Researcher: The target is a bacterial ubiquitin-like domain-containing protein, possibly just one domain of it: MGWTWIQRVKEIHVSEAHQKITLVFIINGENFSVEANLNAPLLVAVEKALVVSGNTGRRDPREWEVRDSGGVLLEPDRTIKELGLKDGARLFLSLKVGAGGCSRLQCA

The starting design is an 84-residue minibinder: MSEEEKELLKEVVRYIYDWFGVEDEEELREALEEVGRLESRRSIKRFLRRMFRRFSREFFRRFGTYVEAYRSIRRYFEEVIREI

Where does it sit?

Modeller: All structures and binding effects described here are predicted, not measured. Binder helices 1 and 4 lie along the target helix bearing W5, V9, I12, H13 and E16. Binder W19, the end of helix 3 and the following loop cover a hydrophobic patch of target P41, L43 and V44, bordered by charged residues such as E47 and D77.

Researcher: With that design as the incumbent, what does W19S+R41M+V67H do?

Modeller: It is inferior by the score. In helix 1, binder W19 covers target N39, A40 and P41 and hydrogen-bonds to the N39 backbone, whereas serine hardly reaches the surface. Binder M41, in helix 3, keeps arginine's contact with target W5. Binder loop residue H67 bonds to the target D77 backbone but leaves L43. Losing the broad indole is a plausible cost, though it is not isolated.

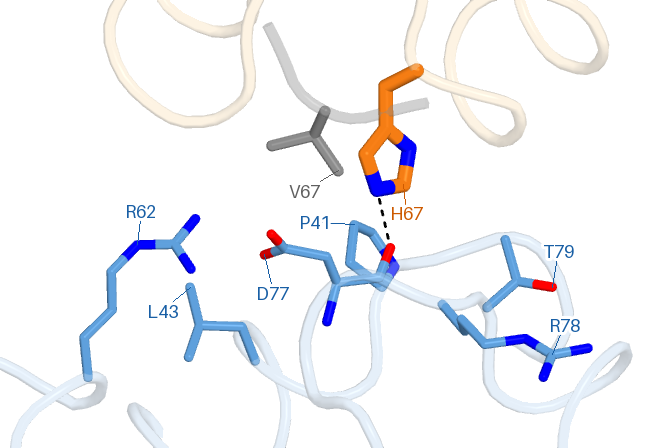
V67H beside target P41, L43 and D77, with the old side chain gray, the new one orange and target residues blue. The close-ups each come from a single predicted structure, whose polar contacts are dashed; the discussion ignores those that don't recur across predictions.

Researcher: How does L8I+Y15L+D18E+R41T fare?

Modeller: By the score, it is inferior. In helix 1, binder I8 loses target I6, binder L15 cannot make tyrosine's hydrogen bonds to target E16 and N39, and binder E18 gives up the salt bridge to target K20 and the bond to N37. Binder T41 only grazes target W5. Several small losses may add up.

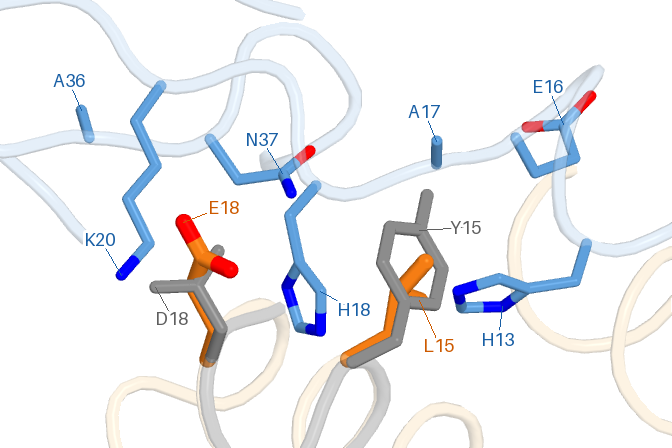
Y15L+D18E near target H13, E16, K20 and N37.

Researcher: And E5T+F63W+V67Y+Y76F?

Modeller: That round is inferior by the score, and the binder shifts on the target. Binder T5 loses target I6 and the hydrogen bond to W5, and binder Y67 makes no lasting contact. Lacking a hydroxyl, binder F76 in helix 4 cannot bond to target H13. Binder W63 keeps phenylalanine's packing partners, but its backbone bond to target R62 goes. No single replacement can be blamed.

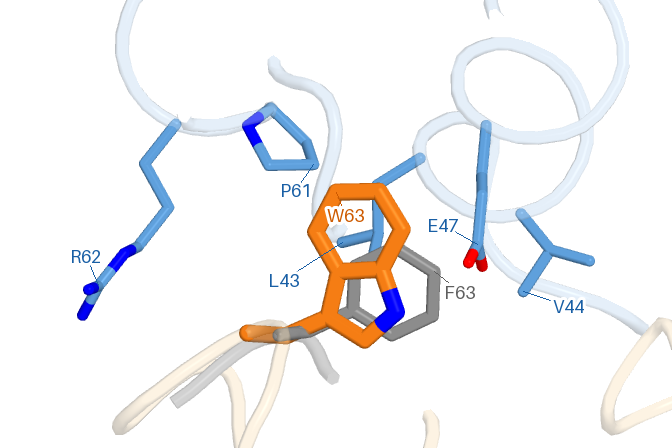
F63W among target L43, V44, E47, P61 and R62.

Researcher: What about A69G alone?

Modeller: It is about level with the incumbent, so it is not kept. Alanine's methyl, early in helix 4, rests on target P41, while glycine just brushes target N39 and T79. Binder F59 also loses target P41, but binder E68 gains a backbone bond with target D77 and binder D18 a salt bridge with target K48. Gains and losses may cancel.

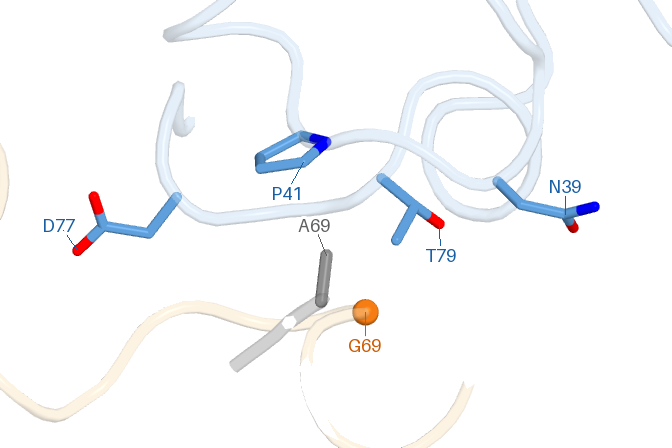
A69G beside target N39, P41, D77 and T79.

Researcher: What comes of E5F+Y15L+V67K+E79W?

Modeller: A design that is inferior by the score. Binder F5 still touches target W5 and I6, but binder L15 again lacks tyrosine's hydrogen bonds, and binder W79 trades target I12 for V9 and H13. Binder K67 abandons valine's contacts with target P41, L43 and D77, perhaps because a flexible, charged chain suits that largely nonpolar spot poorly.

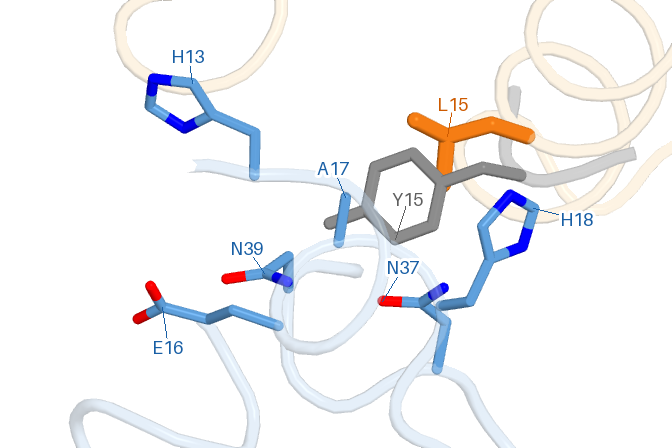
Y15L near target H13, E16, A17 and H18.

Researcher: How does L8Y+F59G+E79F compare?

Modeller: The score puts it inferior to the incumbent. Binder L8 fits among target I6, V9 and K10, but the bulkier tyrosine keeps only K10. Glycine at binder position 59 takes a ring off target P41 and may loosen helix 3. Binder F79 spreads across target R8, V9 and I12, apparently without making up the difference.

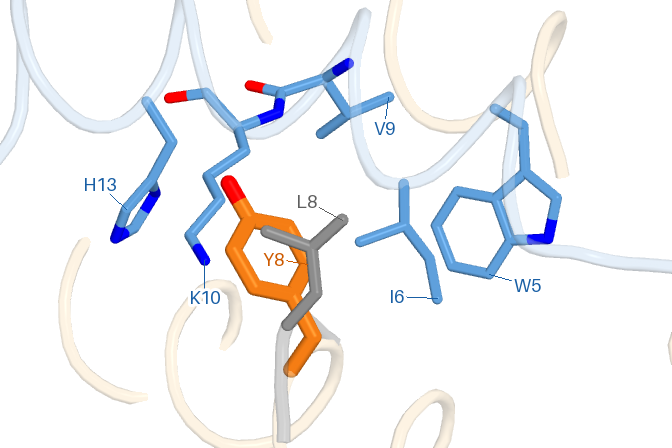
L8Y beside target I6, V9 and K10.

Researcher: What happens with F63V+A69F+V80S?

Modeller: It is far inferior by the score. The binder cannot be placed reliably, so only the old contacts offer clues. Valine shrinks the binder side chain that covers target L43, V44, E47 and P61. Phenylalanine may crowd target P41, and serine in helix 4 replaces a nonpolar partner of target V9. Any of these could contribute.

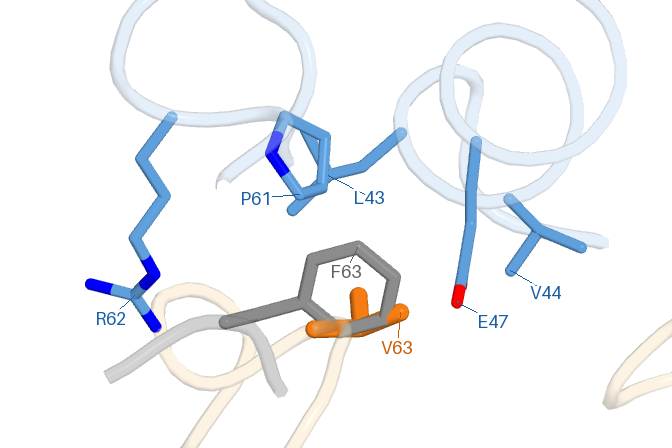
The site of F63V, with target L43, V44, E47 and P61.

Researcher: And E11N+T65W+A69Q+Y76S?

Modeller: This too is far inferior by the score, with no trustworthy arrangement of the complex. In the incumbent, binder E11 touches target H13, binder loop residue T65 bonds to target R62, and binder A69 meets target P41. Binder Y76 lies on target I12 and E16 and bonds to H13. Removing that ring while enlarging two small residues could disturb both patches.

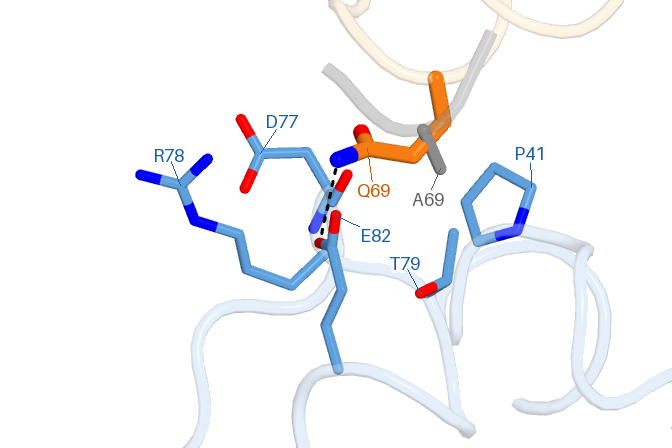
The site of A69Q, with target P41, D77, R78 and T79.

Researcher: Where does E11F+Y15R+R41M+S72Y land?

Modeller: Far inferior by the score, and its position is too uncertain for new contacts to be read. Binder positions 11 and 15 both face target H13, binder R41 lies on target W5, and binder S72 in helix 4 skims target N39. Two new rings and an arginine might overcrowd the region between target H13 and N39, but that is conjecture.

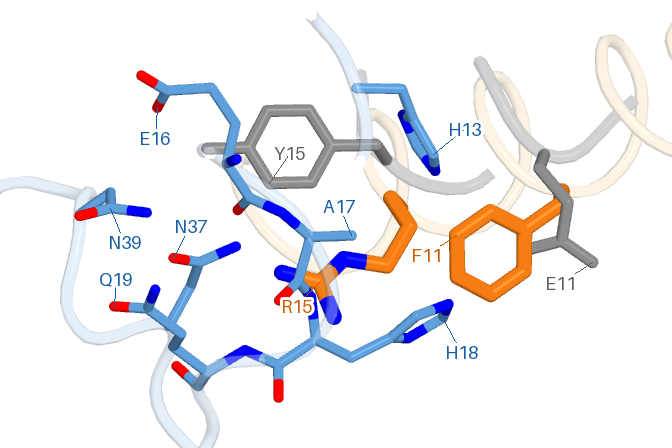
Y15R+E11F laid onto the earlier design's pose, near target H13, E16 and N39.

Researcher: What does L9F do by itself?

Modeller: The score is essentially unchanged, and leucine stays. Either side chain reaches from helix 1 to target W5. Binder E5 loses its hydrogen bond to that tryptophan, while binder Y76 gains packing on target H13. A hydrophobic partner seems sufficient here, with no evident benefit from a ring.

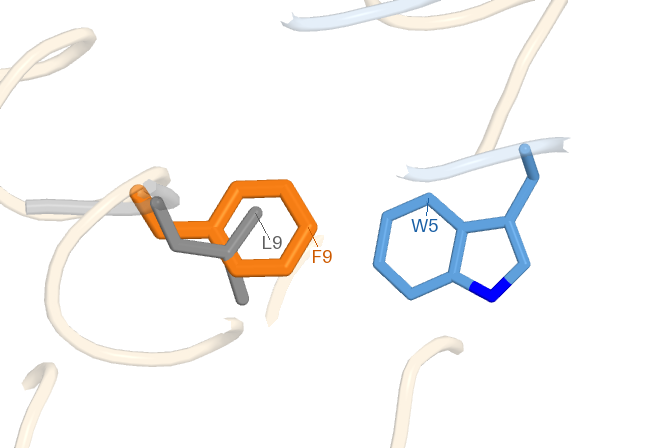
L9F beside target W5.

Researcher: And Y15H?

Modeller: It roughly ties with the incumbent and is not carried forward. Histidine keeps the packing on target H13 and E16 and adds A17, without tyrosine's hydrogen bonds. Those bonds therefore look dispensable. A ring lying against target E16 may matter more, since leucine misses that contact, though leucine appears only alongside other replacements.

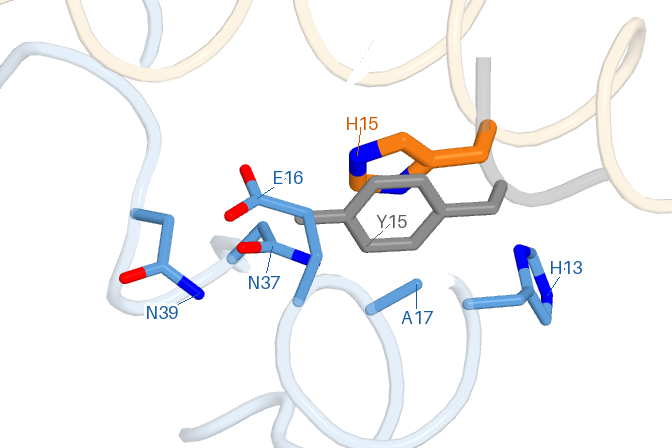
Y15H near target H13, E16 and A17.

Researcher: How about E11S?

Modeller: It is superior by the score and becomes the incumbent. Glutamate in helix 1 merely rests against target H13, whereas serine both touches it and hydrogen-bonds to it. A short hydroxyl side chain probably suits the imidazole without bringing a charge into the interface. Binder Y15 meanwhile gains contact with target N37 and loses two hydrogen bonds, another sign that they are not essential.

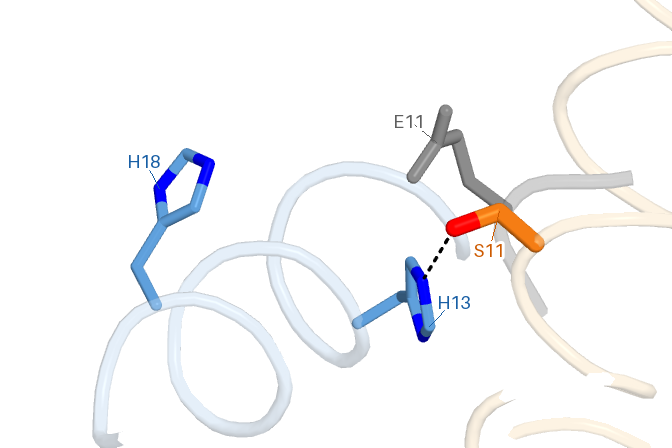
E11S beside target H13 and H18.

Researcher: With S11 in place, what does E4V do?

Modeller: It comes out about even, so glutamate remains. Binder E4, early in helix 1, lies against target I6 and K10 and forms a salt bridge with the lysine. Valine scarcely reaches I6. The bridge seems to contribute little, as is common for ion pairs exposed to water.

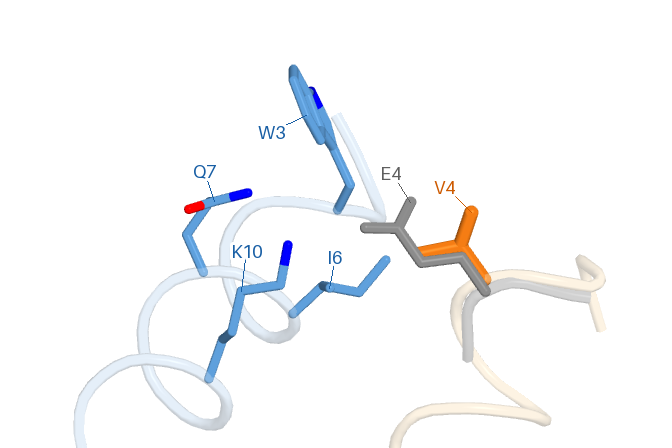
E4V near target I6, Q7 and K10.

Researcher: What about E68R+E79R+E83A, all in helix 4?

Modeller: By the score this round is superior, and all three carry forward. Binder E68 hardly engages the target, but arginine forms salt bridges with target E75 and D77, with backbone hydrogen bonds to D77, despite the positive target R78 nearby. Binder R79 keeps target I12 and adds a salt bridge to E16. Binder A83 surrenders the salt bridge to target R8, yet still touches it and bonds to it through the backbone. Better matching of the target's acidic groups is a likely explanation, although the individual contributions cannot be separated.

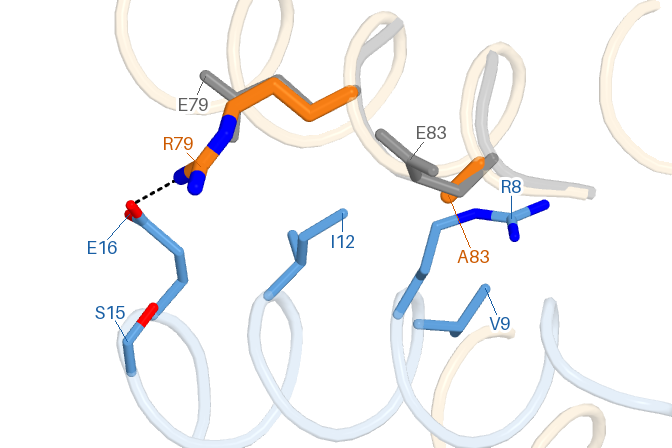
E83A+E79R near target R8, I12 and E16.

Researcher: How does E5H+R68Q+A69L fare on that background?

Modeller: It proves inferior by the score. Binder H5 retains the packing on target W5 and I6. Neutral binder Q68 loses all of arginine's contacts with target E75, D77 and R78. Binder L69 touches target P41, D77 and R78, but lacks the backbone bond to D77 that alanine makes in the incumbent. This points to the target's acidic loop as important, without telling lost charge apart from added bulk.

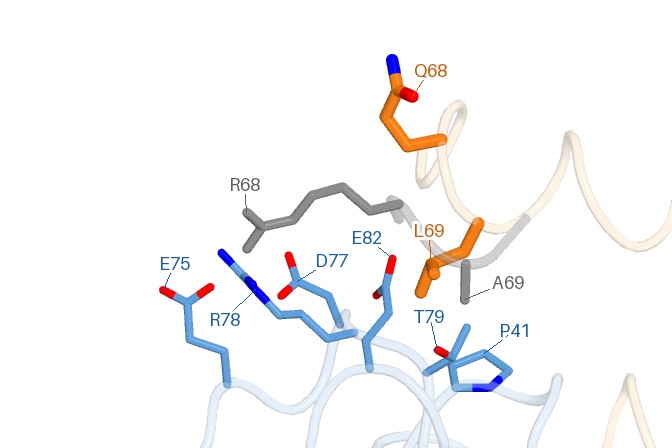
A69L+R68Q beside target P41, E75, D77 and R78.

Researcher: And F20M+A31Y+I44A+E58D?

Modeller: That combination is superior by the score and takes over as incumbent. Binder M20 in helix 1 only skims target V44, as phenylalanine does. Binder position 31 in helix 2 and positions 44 and 58 in helix 3 have no persistent target contact before or after. Elsewhere, binder M1 gains target W5 and binder F63 regains target E47, while binder S72 loses a bond to the target N39 backbone. The contacts do not clearly explain the improvement.

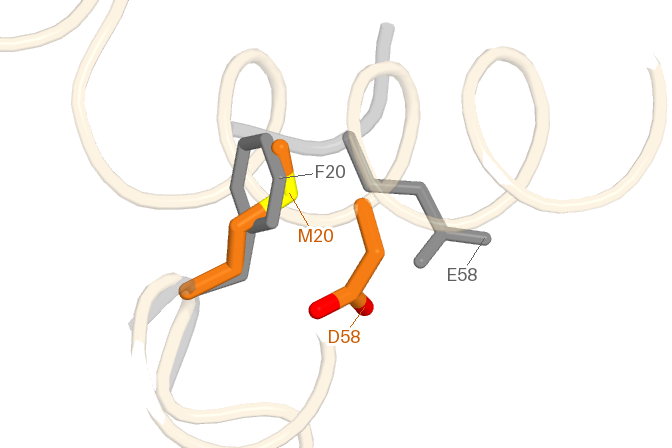
F20M+E58D, with no target residue close enough to be drawn.

Researcher: Which design stands best overall?

Modeller: That one, carrying E11S+F20M+A31Y+I44A+E58D+E68R+E79R+E83A. It is far superior to the start by the score, and its interface is predicted with confidence. Its sequence is: MSEEEKELLKSVVRYIYDWMGVEDEEELREYLEEVGRLESRRSAKRFLRRMFRRFSRDFFRRFGTYVRAYRSIRRYFERVIRAI

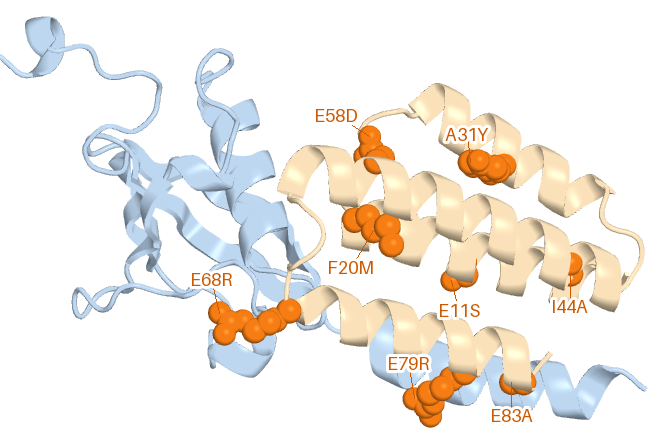
The final complex, with the target pale blue, the binder pale orange and side chains that differ from the start as orange spheres.

Researcher: So what does this target want from a binder?

Modeller: Along the target helix, the predictions favor nonpolar cover for W5, I6 and V9, supplied by binder L8 and by leucine or phenylalanine at position 9. For target H13 they favor hydrogen-bonding partners, binder Y76 and S11, the serine being the only improvement isolated as a single replacement. Binder position 15 accepts either tyrosine or histidine, and the salt bridge from binder E4 appears optional.

Over target P41, L43 and V44, they favor aromatic binder residues W19, F59 and F63, with compact V67 and alanine or glycine at 69. Toward target E75 and D77, they favor a positive side chain, binder R68, which arrives together with R79 and A83.

They disfavor shrinking those interface aromatics, putting large or charged residues at binder position 67, enlarging 69, or neutralizing 68 once it holds arginine. Those cautions come from combined replacements, so each remains an inference about predicted binding.